The target is nitrogen regulatory protein P-II from Synechococcales.

Target sequence: MKKIEAIIRPEALRPLQQALVQIGIPGMSASDVRGLGRQGSQVQLHSGGGLRLDFLRKVRVEIVLEERQEAQVLALIEQVNRTGRIGDGKVFTGPLETAHRIRTAEQGLLAI

Starting nanobody, numbered sequentially along the chain: DVQLVESGGGLVQAGGSLGLSCAASGTNLTALLMGWYRQAPGKQREMVATSVSGSITNYADSAKGRFTISRDNAKNTVYLQMNSLKPEDTAVYYCNYMRFKSRSGVASYWGQGTQVTVSS

Folding the sequences together gives this model.
């Protein structure tokens, strides 16, 4: 069982969600976050000419899935979000030992 | 626009095999996702098999080990080989093709469906 955390451009959320629903991913959560990357923040300088570091609006997506689904979901995230420019985001993956559905006490893959 | 033409459905006895095909035509046939879905009477449409980037595949639990999705890029055709068929596989099978419409949108195209009936 794996957890995927992606920090993506806000405009990529809808196409990602549409693709994940199509392949039967059981669920995802999204939250609005602010990201600071030194190079990305410098690209958004104000007209006054000085250096200004601003947080950029991003969306954090969390997905819990079976290990066999990981490769397809990573490919979808990459294809939906890639522009080739600074700010394309990042994806982190890791093992997840347990999941529990609060309503039913189901565990593991049954809980997701 | 993308147009999808499905073929290969029919009646088959339990334990038998059937091959479905779906030919895609149109402009800009760079697919994000291609797949096979099915809908039995009184049930919701469900995923059977999907392919991303032409080589990264996934299967529903009910299809694993029995069904194989494959693709012929030269013919823009996706296939579903179904082996060890069971009466519960009886459904209308739909081909799906998804592509980027823009950086912030996708378009999903569906075939008309082909009936698969598995008799006991």
């Amino acid at each position: 069982m794996k957890k995927i955390e992606a920090i993506i451009r806000p405009e990529a959320l809808r196409p990602l969600q549409q693709a994940l629903v199509q392949i039967g991913i059981p669920g995802m959560s999204a939250s609005d976050v602010r990201g600071l990357g030194r190079q990305g923040s410098q690209v958004q300088l104000h007209s006054g000419g000085g250096l200004r570091l601003d947080f950029l609006r991003k969306v954090r997506v969390e997905i819990v899935l079976e290990e066999r689904q990981e490769a397809q979901v990573l490919a979808l995230i990459e294809q939906v979000n890639r522009t080739g420019r600074i700010g394309d985001g990042k994806v982190f993956t890791g093992p997840l030992e347990t999941a529990h559905r609060i309503r039913t006490a189901e565990q593991g893959l049954l809980a997701i | 626009d993308v147009q999808l033409v499905e073929s290969g459905g029919g009646l088959v006895q339990a334990g038998g095999s059937l091959g479905l095909s779906c030919a895609a035509s149109g402009t800009n046939l760079t697919a994000l996702l291609m797949g096979w879905y099915r809908q039995a009477p009184g049930k919701q449409r469900e995923m059977v098999a999907t392919s991303v980037s032409g080589s990264i595949t996934n299967y529903a639990d009910s299809a694993k080990g029995r069904f194989t999705i494959s693709r012929d890029n030269a013919k823009n055709t996706v296939y579903l080989q179904m082996n060890s068929l069971k009466p519960e596989d009886t459904a209308v099978y739909y081909c799906n093709y998804m592509r980027f419409k823009s950086r912030s949108g996708v378009a999903s195209y569906w075939g008309q469906g082909t009936q698969v009936t598995v008799s006991s």

All structures described here, and all gains, losses and ties in binding, are computed rather than measured.

The first variant changes the nanobody's leucine 33 to glutamate and serine 104 to histidine. Leu33, in CDR1, rests against the target's Ile23, and Ser104, in CDR3, against its Glu11. Built from the starting design, which serves as the template, the variant is predicted to be much the weaker binder. No reliable pose emerges. Burying a carboxylate against a hydrocarbon side chain is a plausible cost, although the histidine may contribute.

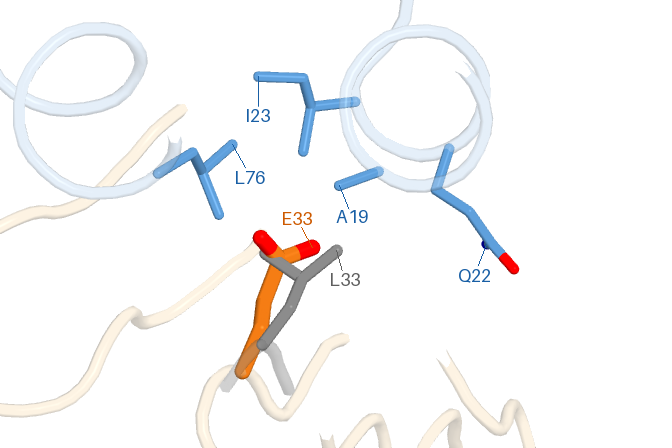
Leucine 33 to glutamate, overlaid on the template's pose near target Ala19, Gln22, Ile23 and Leu76, with the old side chain gray, the new one orange and the target's residues blue. Dashes in these pictures mark polar contacts in a single prediction; the discussion ignores those that don't recur across predictions.

Three CDR2 replacements follow: serine 51 to aspartate, valine 52 to alanine and tyrosine 59 to phenylalanine. Ser51 grazes the target's Gln72, Val52 packs against Gln72 and Leu76, and Tyr59 hydrogen-bonds through its backbone to Arg68. Predicted binding strength seems level with the template's. Asp51 stays peripheral, Phe59 keeps the backbone bond, and Ala52 no longer reaches the target's Leu76, a contact that appears dispensable here.

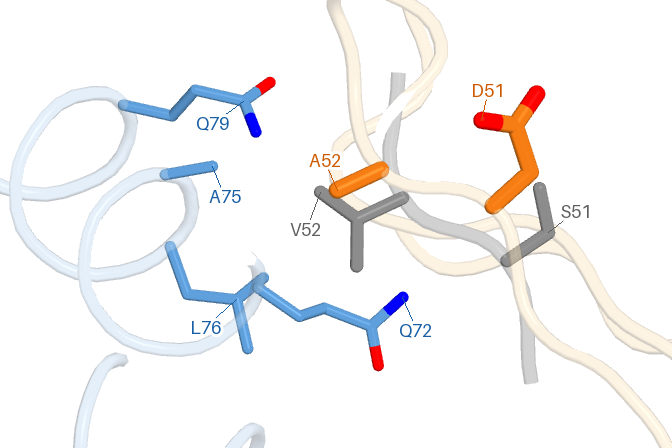
Valine 52 to alanine and serine 51 to aspartate, with target Gln72, Ala75, Leu76 and Gln79.

Serine 51 to threonine is paired with serine 104 to glutamine, at positions beside the target's Gln72 and Glu11 respectively. Computed binding resembles that of the template. Thr51 still hardly meets the target, while Gln104 trades the Glu11 contact for a backbone hydrogen bond to the target's Arg14. Both sites seem to have room for another neutral, polar residue.

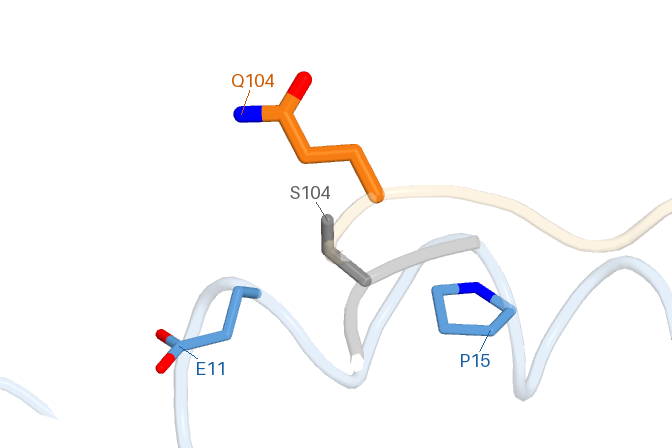
Serine 104 to glutamine, with target Glu11 and Pro15.

Threonine 50 to tyrosine accompanies serine 51 to threonine. Unlike its marginal neighbour, Thr50 both packs against the target's Ile23 and hydrogen-bonds to Gln72 through side chain and backbone. This form is expected to grip the target less tightly, and its placement is uncertain. Since Thr51 was tolerated before, suspicion falls on the tyrosine, whose ring probably cannot fit where a small hydroxyl-bearing residue sits.

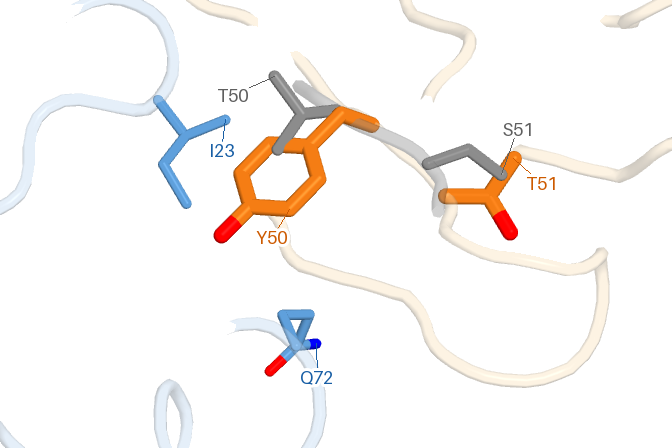
Threonine 50 to tyrosine and serine 51 to threonine, with target Ile23 and Gln72.

Another variant combines leucine 33 to isoleucine, valine 106 to threonine and serine 108 to aspartate. Leu33 contacts the target's Ile23; in CDR3, Val106 lies against the target's Pro15 and Gln18, and Ser108 hydrogen-bonds to its Gln22. Relative to the template, this is predicted to be a far weaker binder, with no dependable pose. Altered branching, a hydroxyl at a nonpolar contact and a new charge could each be responsible.

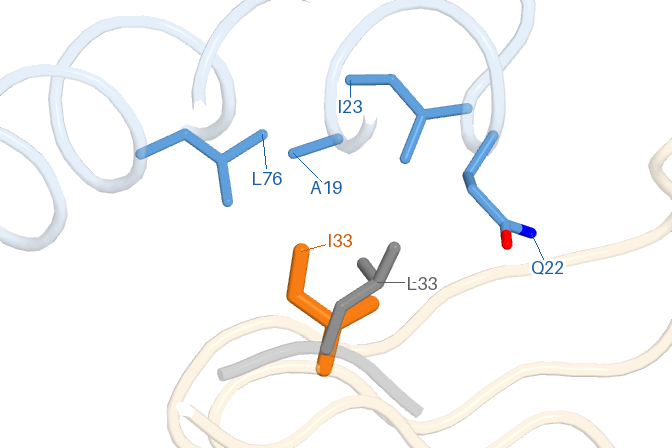
Leucine 33 to isoleucine, overlaid on the template's pose near target Ala19, Gln22, Ile23 and Leu76.

Valine 52 to isoleucine, with serine 108 to alanine, enlarges the residue against the target's Gln72 and Leu76 and removes the hydroxyl that bonds to its Gln22. Modelled binding strength seems far below the template's. The complex cannot be placed with confidence, so crowding at position 52 is only a conjecture, inseparable from the change at 108.

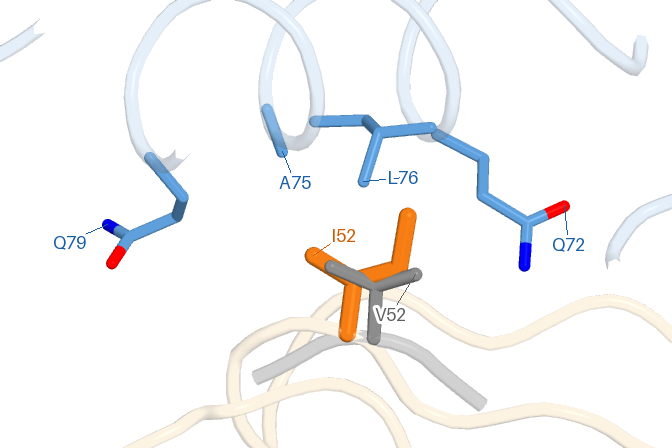
Valine 52 to isoleucine, with target Gln72, Ala75, Leu76 and Gln79.

Isoleucine 56 to valine and methionine 98 to leucine are both conservative. Ile56, in CDR2, touches the target's Ala71 and Gln72 and makes a backbone hydrogen bond to the latter; Met98, in CDR3, covers the target's Ala19 and Gln22. Predicted binding resembles the template's. Both new residues retain these contacts, and Val56 also meets the target's Ala75, suggesting that similar aliphatic shapes serve equally well.

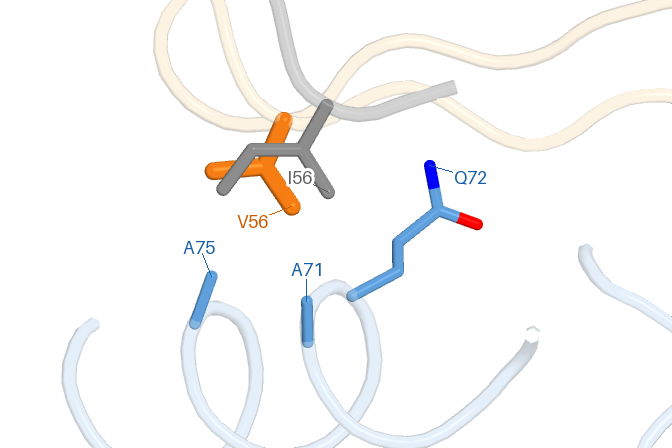
Isoleucine 56 to valine, with target Ala71, Gln72 and Ala75.

Valine 52 to threonine, made alone, exchanges a methyl for a hydroxyl beside the target's Gln72 and Leu76. This form is predicted to grip the target more tightly and becomes the template. Thr52 touches Gln72 but not Leu76, while the binder's Asn96 and Val106 gain hydrogen bonds to the target's Gln22 and Gln18. Those bonds also appear in variants that merely tied, so the contacts do not readily explain the gain.

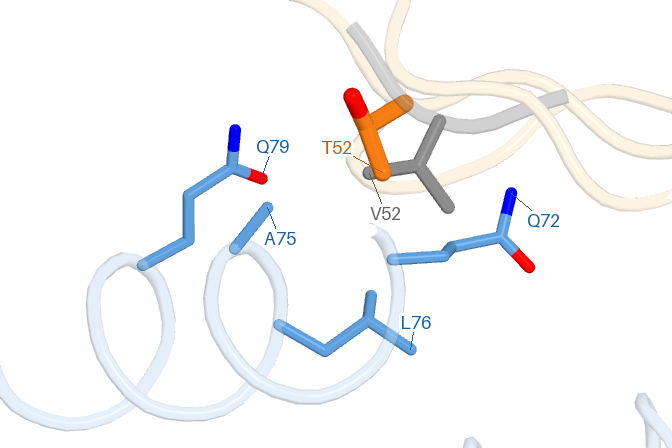
Valine 52 to threonine, with target Gln72, Ala75, Leu76 and Gln79.

Serine 53 to alanine and serine 108 to isoleucine remove hydroxyls that bond to the target's Gln79 and Gln22 respectively. Built from the Thr52 template, the variant is computed to be neither stronger nor weaker. Ala53 only brushes Gln79, and Ile108 packs against Gln22. Neither hydrogen bond seems essential, perhaps because water satisfies such groups about equally well.

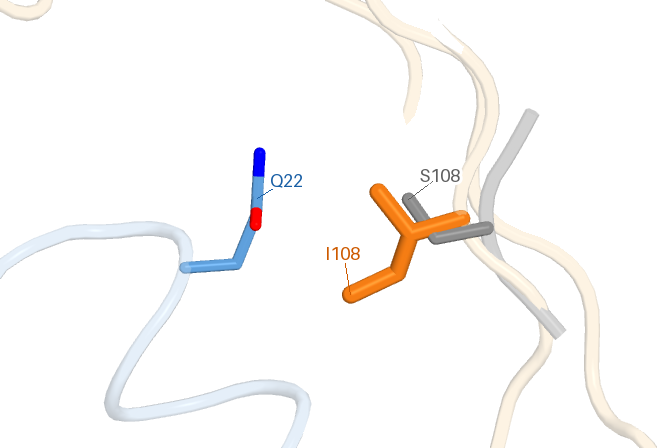
Serine 108 to isoleucine, with target Gln22.

Threonine 52 to valine, a reversion, comes with isoleucine 56 to leucine and phenylalanine 100 to leucine. Thr52 touches the target's Gln72, Ile56 its Ala71, Gln72 and Ala75, and Phe100, in CDR3, its Gln79 and Val80. Predicted binding strength seems higher than the template's, and all three replacements are carried forward. Val52 regains Leu76, Leu56 releases Ala75, and Leu100 keeps only Val80. The binder's Leu33 gains contacts with the target's Ala19, Gln22 and Leu76, so better seating of the nonpolar core may outweigh the hydrogen bonds lost by the binder's Val106 and Ser108. No single replacement can be credited.

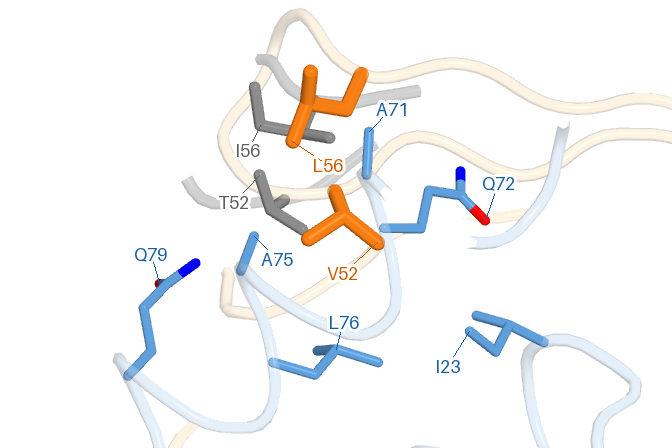
Threonine 52 to valine and isoleucine 56 to leucine, with target residues including Ala71, Gln72 and Leu76.

Leucine 33 to methionine, threonine 50 to isoleucine and asparagine 96 to histidine are tried together. Leu33 lies against the target's Ala19, Gln22 and Leu76, Thr50 engages its Ile23 and Gln72, and Asn96, in CDR3, packs and hydrogen-bonds with its Gln22. Computed binding trails the template's by a wide margin, and no trustworthy pose is found. Isoleucine cannot reproduce the threonine's side-chain hydrogen bond, but any of the three may upset the fit.

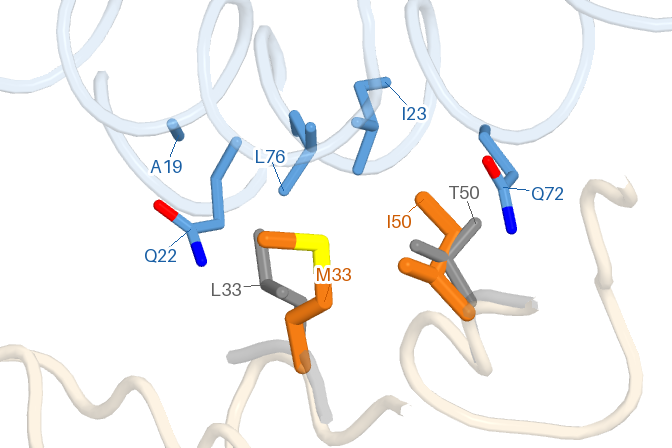
Leucine 33 to methionine and threonine 50 to isoleucine, overlaid on the template's pose near target Gln22, Ile23, Gln72 and Leu76.

The next variant carries valine 52 to proline, leucine 56 to methionine and glycine 105 to alanine. Val52 meets the target's Gln72 and Leu76, Leu56 its Ala71 and Gln72, and Gly105, in CDR3, skims its Pro15. This form is expected to grip far less tightly. Pro52 and Ala105 preserve their predecessors' contacts, but Met56 shifts to the target's Ala71 and Ala75, and the backbone bonds from binder positions 50 and 56 to Gln72 disappear. Leu33 also loses packing. A distorted CDR2, possibly due to the proline, would account for this.

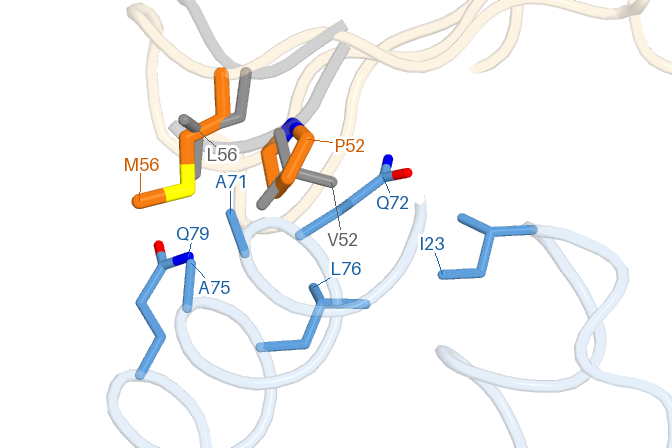
Valine 52 to proline and leucine 56 to methionine, with target residues including Ala71, Gln72, Ala75 and Leu76.

Asparagine 96 to arginine, on its own, puts a long cation where a short amide bonds to the target's Gln22. Against the template, the variant is predicted to be much the weaker binder. Arg96 still packs and bonds with Gln22, but the binder's framework Tyr37 loses a hydrogen bond to that residue, and Leu33 loses the target's Ala19 and Leu76. The larger side chain apparently keeps its own contacts at its neighbours' expense.

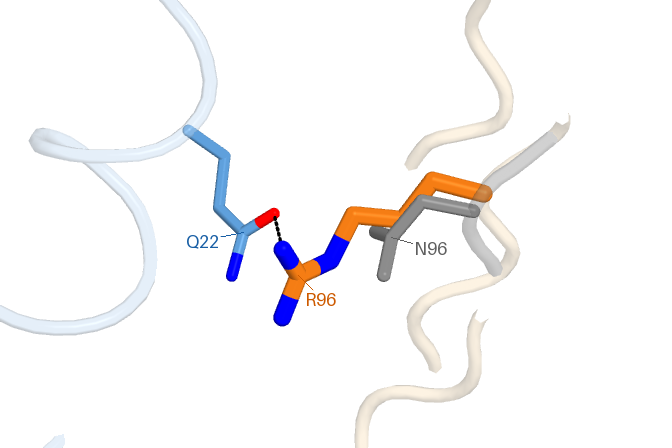
Asparagine 96 to arginine, with target Gln22.

Valine 52 to asparagine is combined with threonine 57 to phenylalanine and asparagine 58 to aspartate. Val52 packs against the target's Gln72 and Leu76; in this template Thr57 just reaches Gln72, and Asn58 lies loosely by Arg68, Gln69 and Gln72. Modelled binding strength seems far lower. Asn52 makes only glancing contact, Phe57 stays marginal, and Asp58 forms no salt bridge with the target's Arg68. The binder's Leu33 and Thr50 both lose packing, which suggests a loosened core.

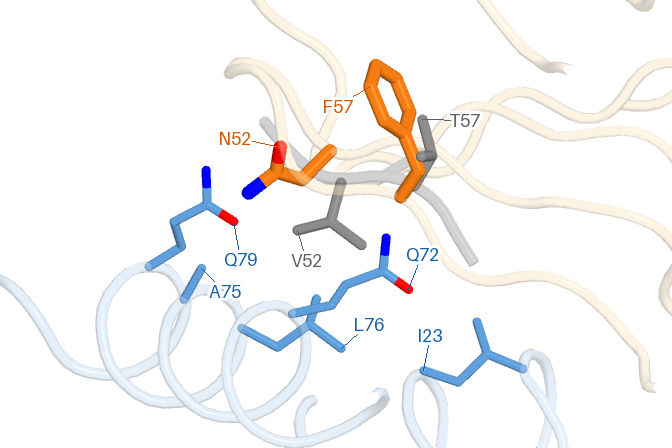
Valine 52 to asparagine and threonine 57 to phenylalanine, with target residues including Gln72, Ala75 and Leu76.

Tyrosine 59 to phenylalanine is now made alone, at a position that only grazes the target's Arg68 in this template. Predicted binding resembles the template's. Phe59 makes a backbone hydrogen bond to Arg68, as tyrosine did in the starting design, so the ring's hydroxyl appears unnecessary.

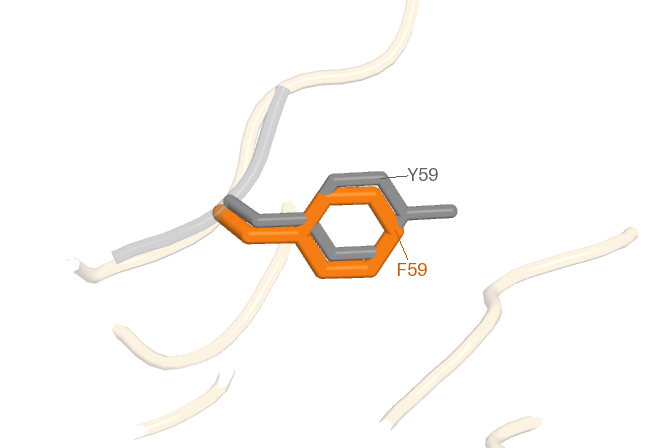
Tyrosine 59 to phenylalanine, with no target residue near enough to be drawn.

Leucine 56 to serine and glycine 105 to serine introduce two hydroxyls. Leu56 packs against the target's Ala71 and Gln72, with a backbone bond to Gln72, while Gly105 scarcely touches its Pro15. This form is predicted to grip more tightly and becomes the template. Ser56 gives up the packing but keeps the backbone bond, and the binder's Ser55 now hydrogen-bonds to the backbone of both Ala71 and Gln72. The smaller residue may let CDR2 settle against that helix, although a contribution from Ser105, still marginal, cannot be excluded.

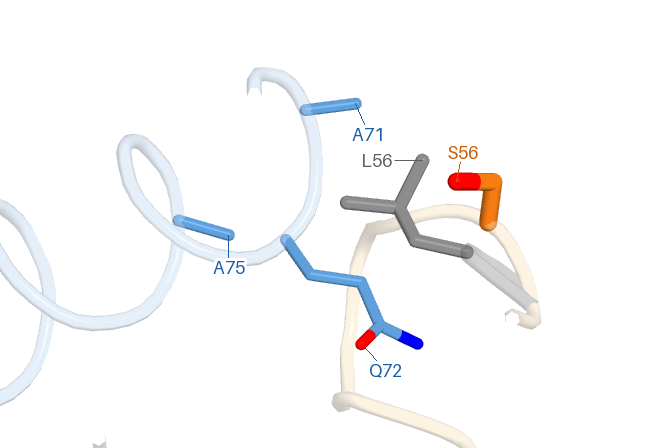
Leucine 56 to serine, with target Ala71, Gln72 and Ala75.

Serine 51 to glutamine is paired with asparagine 58 to threonine. Ser51 remains at the fringe of the target's Gln72, whereas Asn58 now hydrogen-bonds to both the backbone and side chain of its Arg68. Built from the new template, the variant is computed to be a far weaker binder. Gln51 stays peripheral, Thr58 bonds to Gln72 instead of Arg68, and the binder's Ser55 loses its bonds to the helix. Disruption of this polar network is the likely cost.

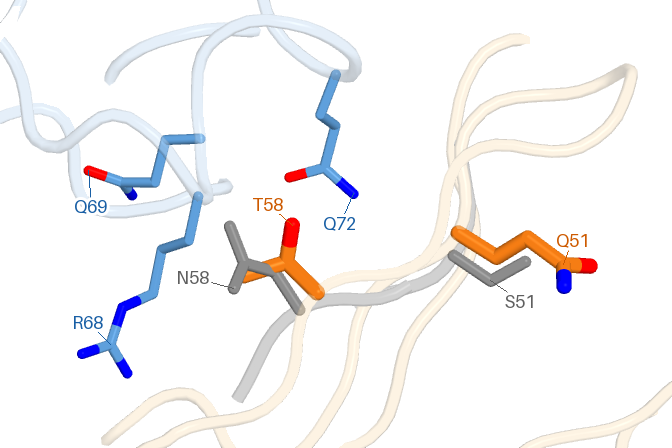
Asparagine 58 to threonine and serine 51 to glutamine, with target Arg68, Gln69 and Gln72.

Leucine 33 to phenylalanine, alone, enlarges the side chain lying against the target's Ala19, Gln22 and Ile23. Predicted binding strength seems far lower than the template's. Phe33 keeps Gln22 and Ile23 but loses Ala19, and the binder's Asn96 no longer packs against Gln22. Hydrophobicity is probably insufficient here without the matching shape.

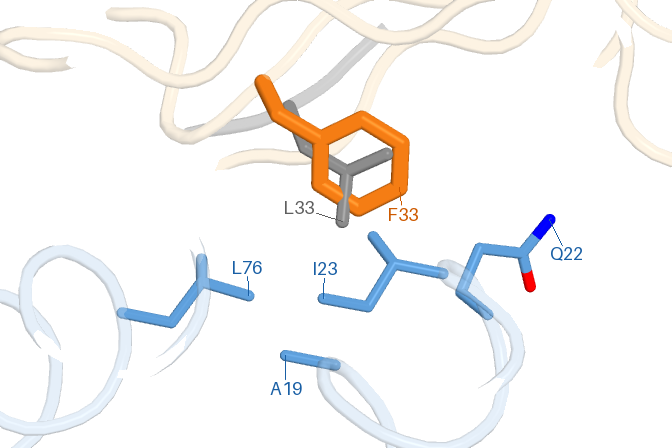
Leucine 33 to phenylalanine, with target Ala19, Gln22, Ile23 and Leu76.

The best design overall carries three net replacements: isoleucine 56 to serine, phenylalanine 100 to leucine and glycine 105 to serine. It is predicted to bind far better than the starting nanobody, with a confidently modelled interface.

Final sequence: DVQLVESGGGLVQAGGSLGLSCAASGTNLTALLMGWYRQAPGKQREMVATSVSGSSTNYADSAKGRFTISRDNAKNTVYLQMNSLKPEDTAVYYCNYMRLKSRSSVASYWGQGTQVTVSS

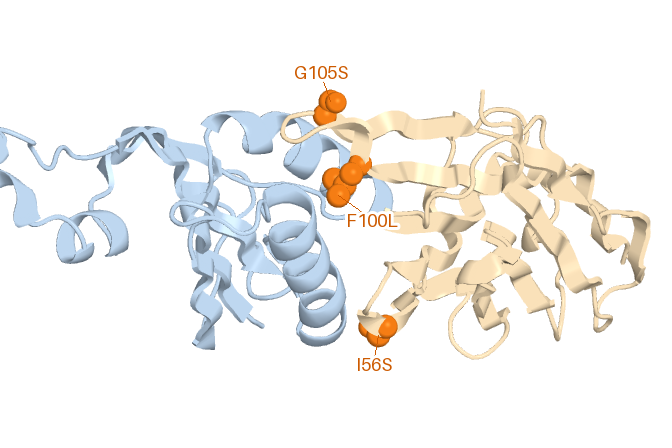
The final complex, with the target pale blue, the binder pale orange and the side chains that differ from the start as orange spheres.

The predictions favor a closely fitted core against the target's Ala19, Gln22 and Ile23: leucine at binder position 33, methionine or leucine at 98, and Asn96 with Tyr37 to hydrogen-bond to Gln22. Along the helix bearing the target's Arg68 and Gln72, they favor compact polar residues, namely Thr50, Ser55, Ser56 and Asn58, with the binder's Asp61 forming a salt bridge to Arg68. Binder position 52 suits a small residue such as valine or threonine, and Leu100 suffices against the target's Val80. Positions 53, 59, 104 and 108 tolerate some variation.

The clearest replacements to avoid are phenylalanine at 33 and arginine at 96, each sharply lowering predicted binding on its own. Evidence from combined replacements also argues against charge at 33, bulk at 50, and changes that disturb the hydrogen bonds between CDR2 and the target.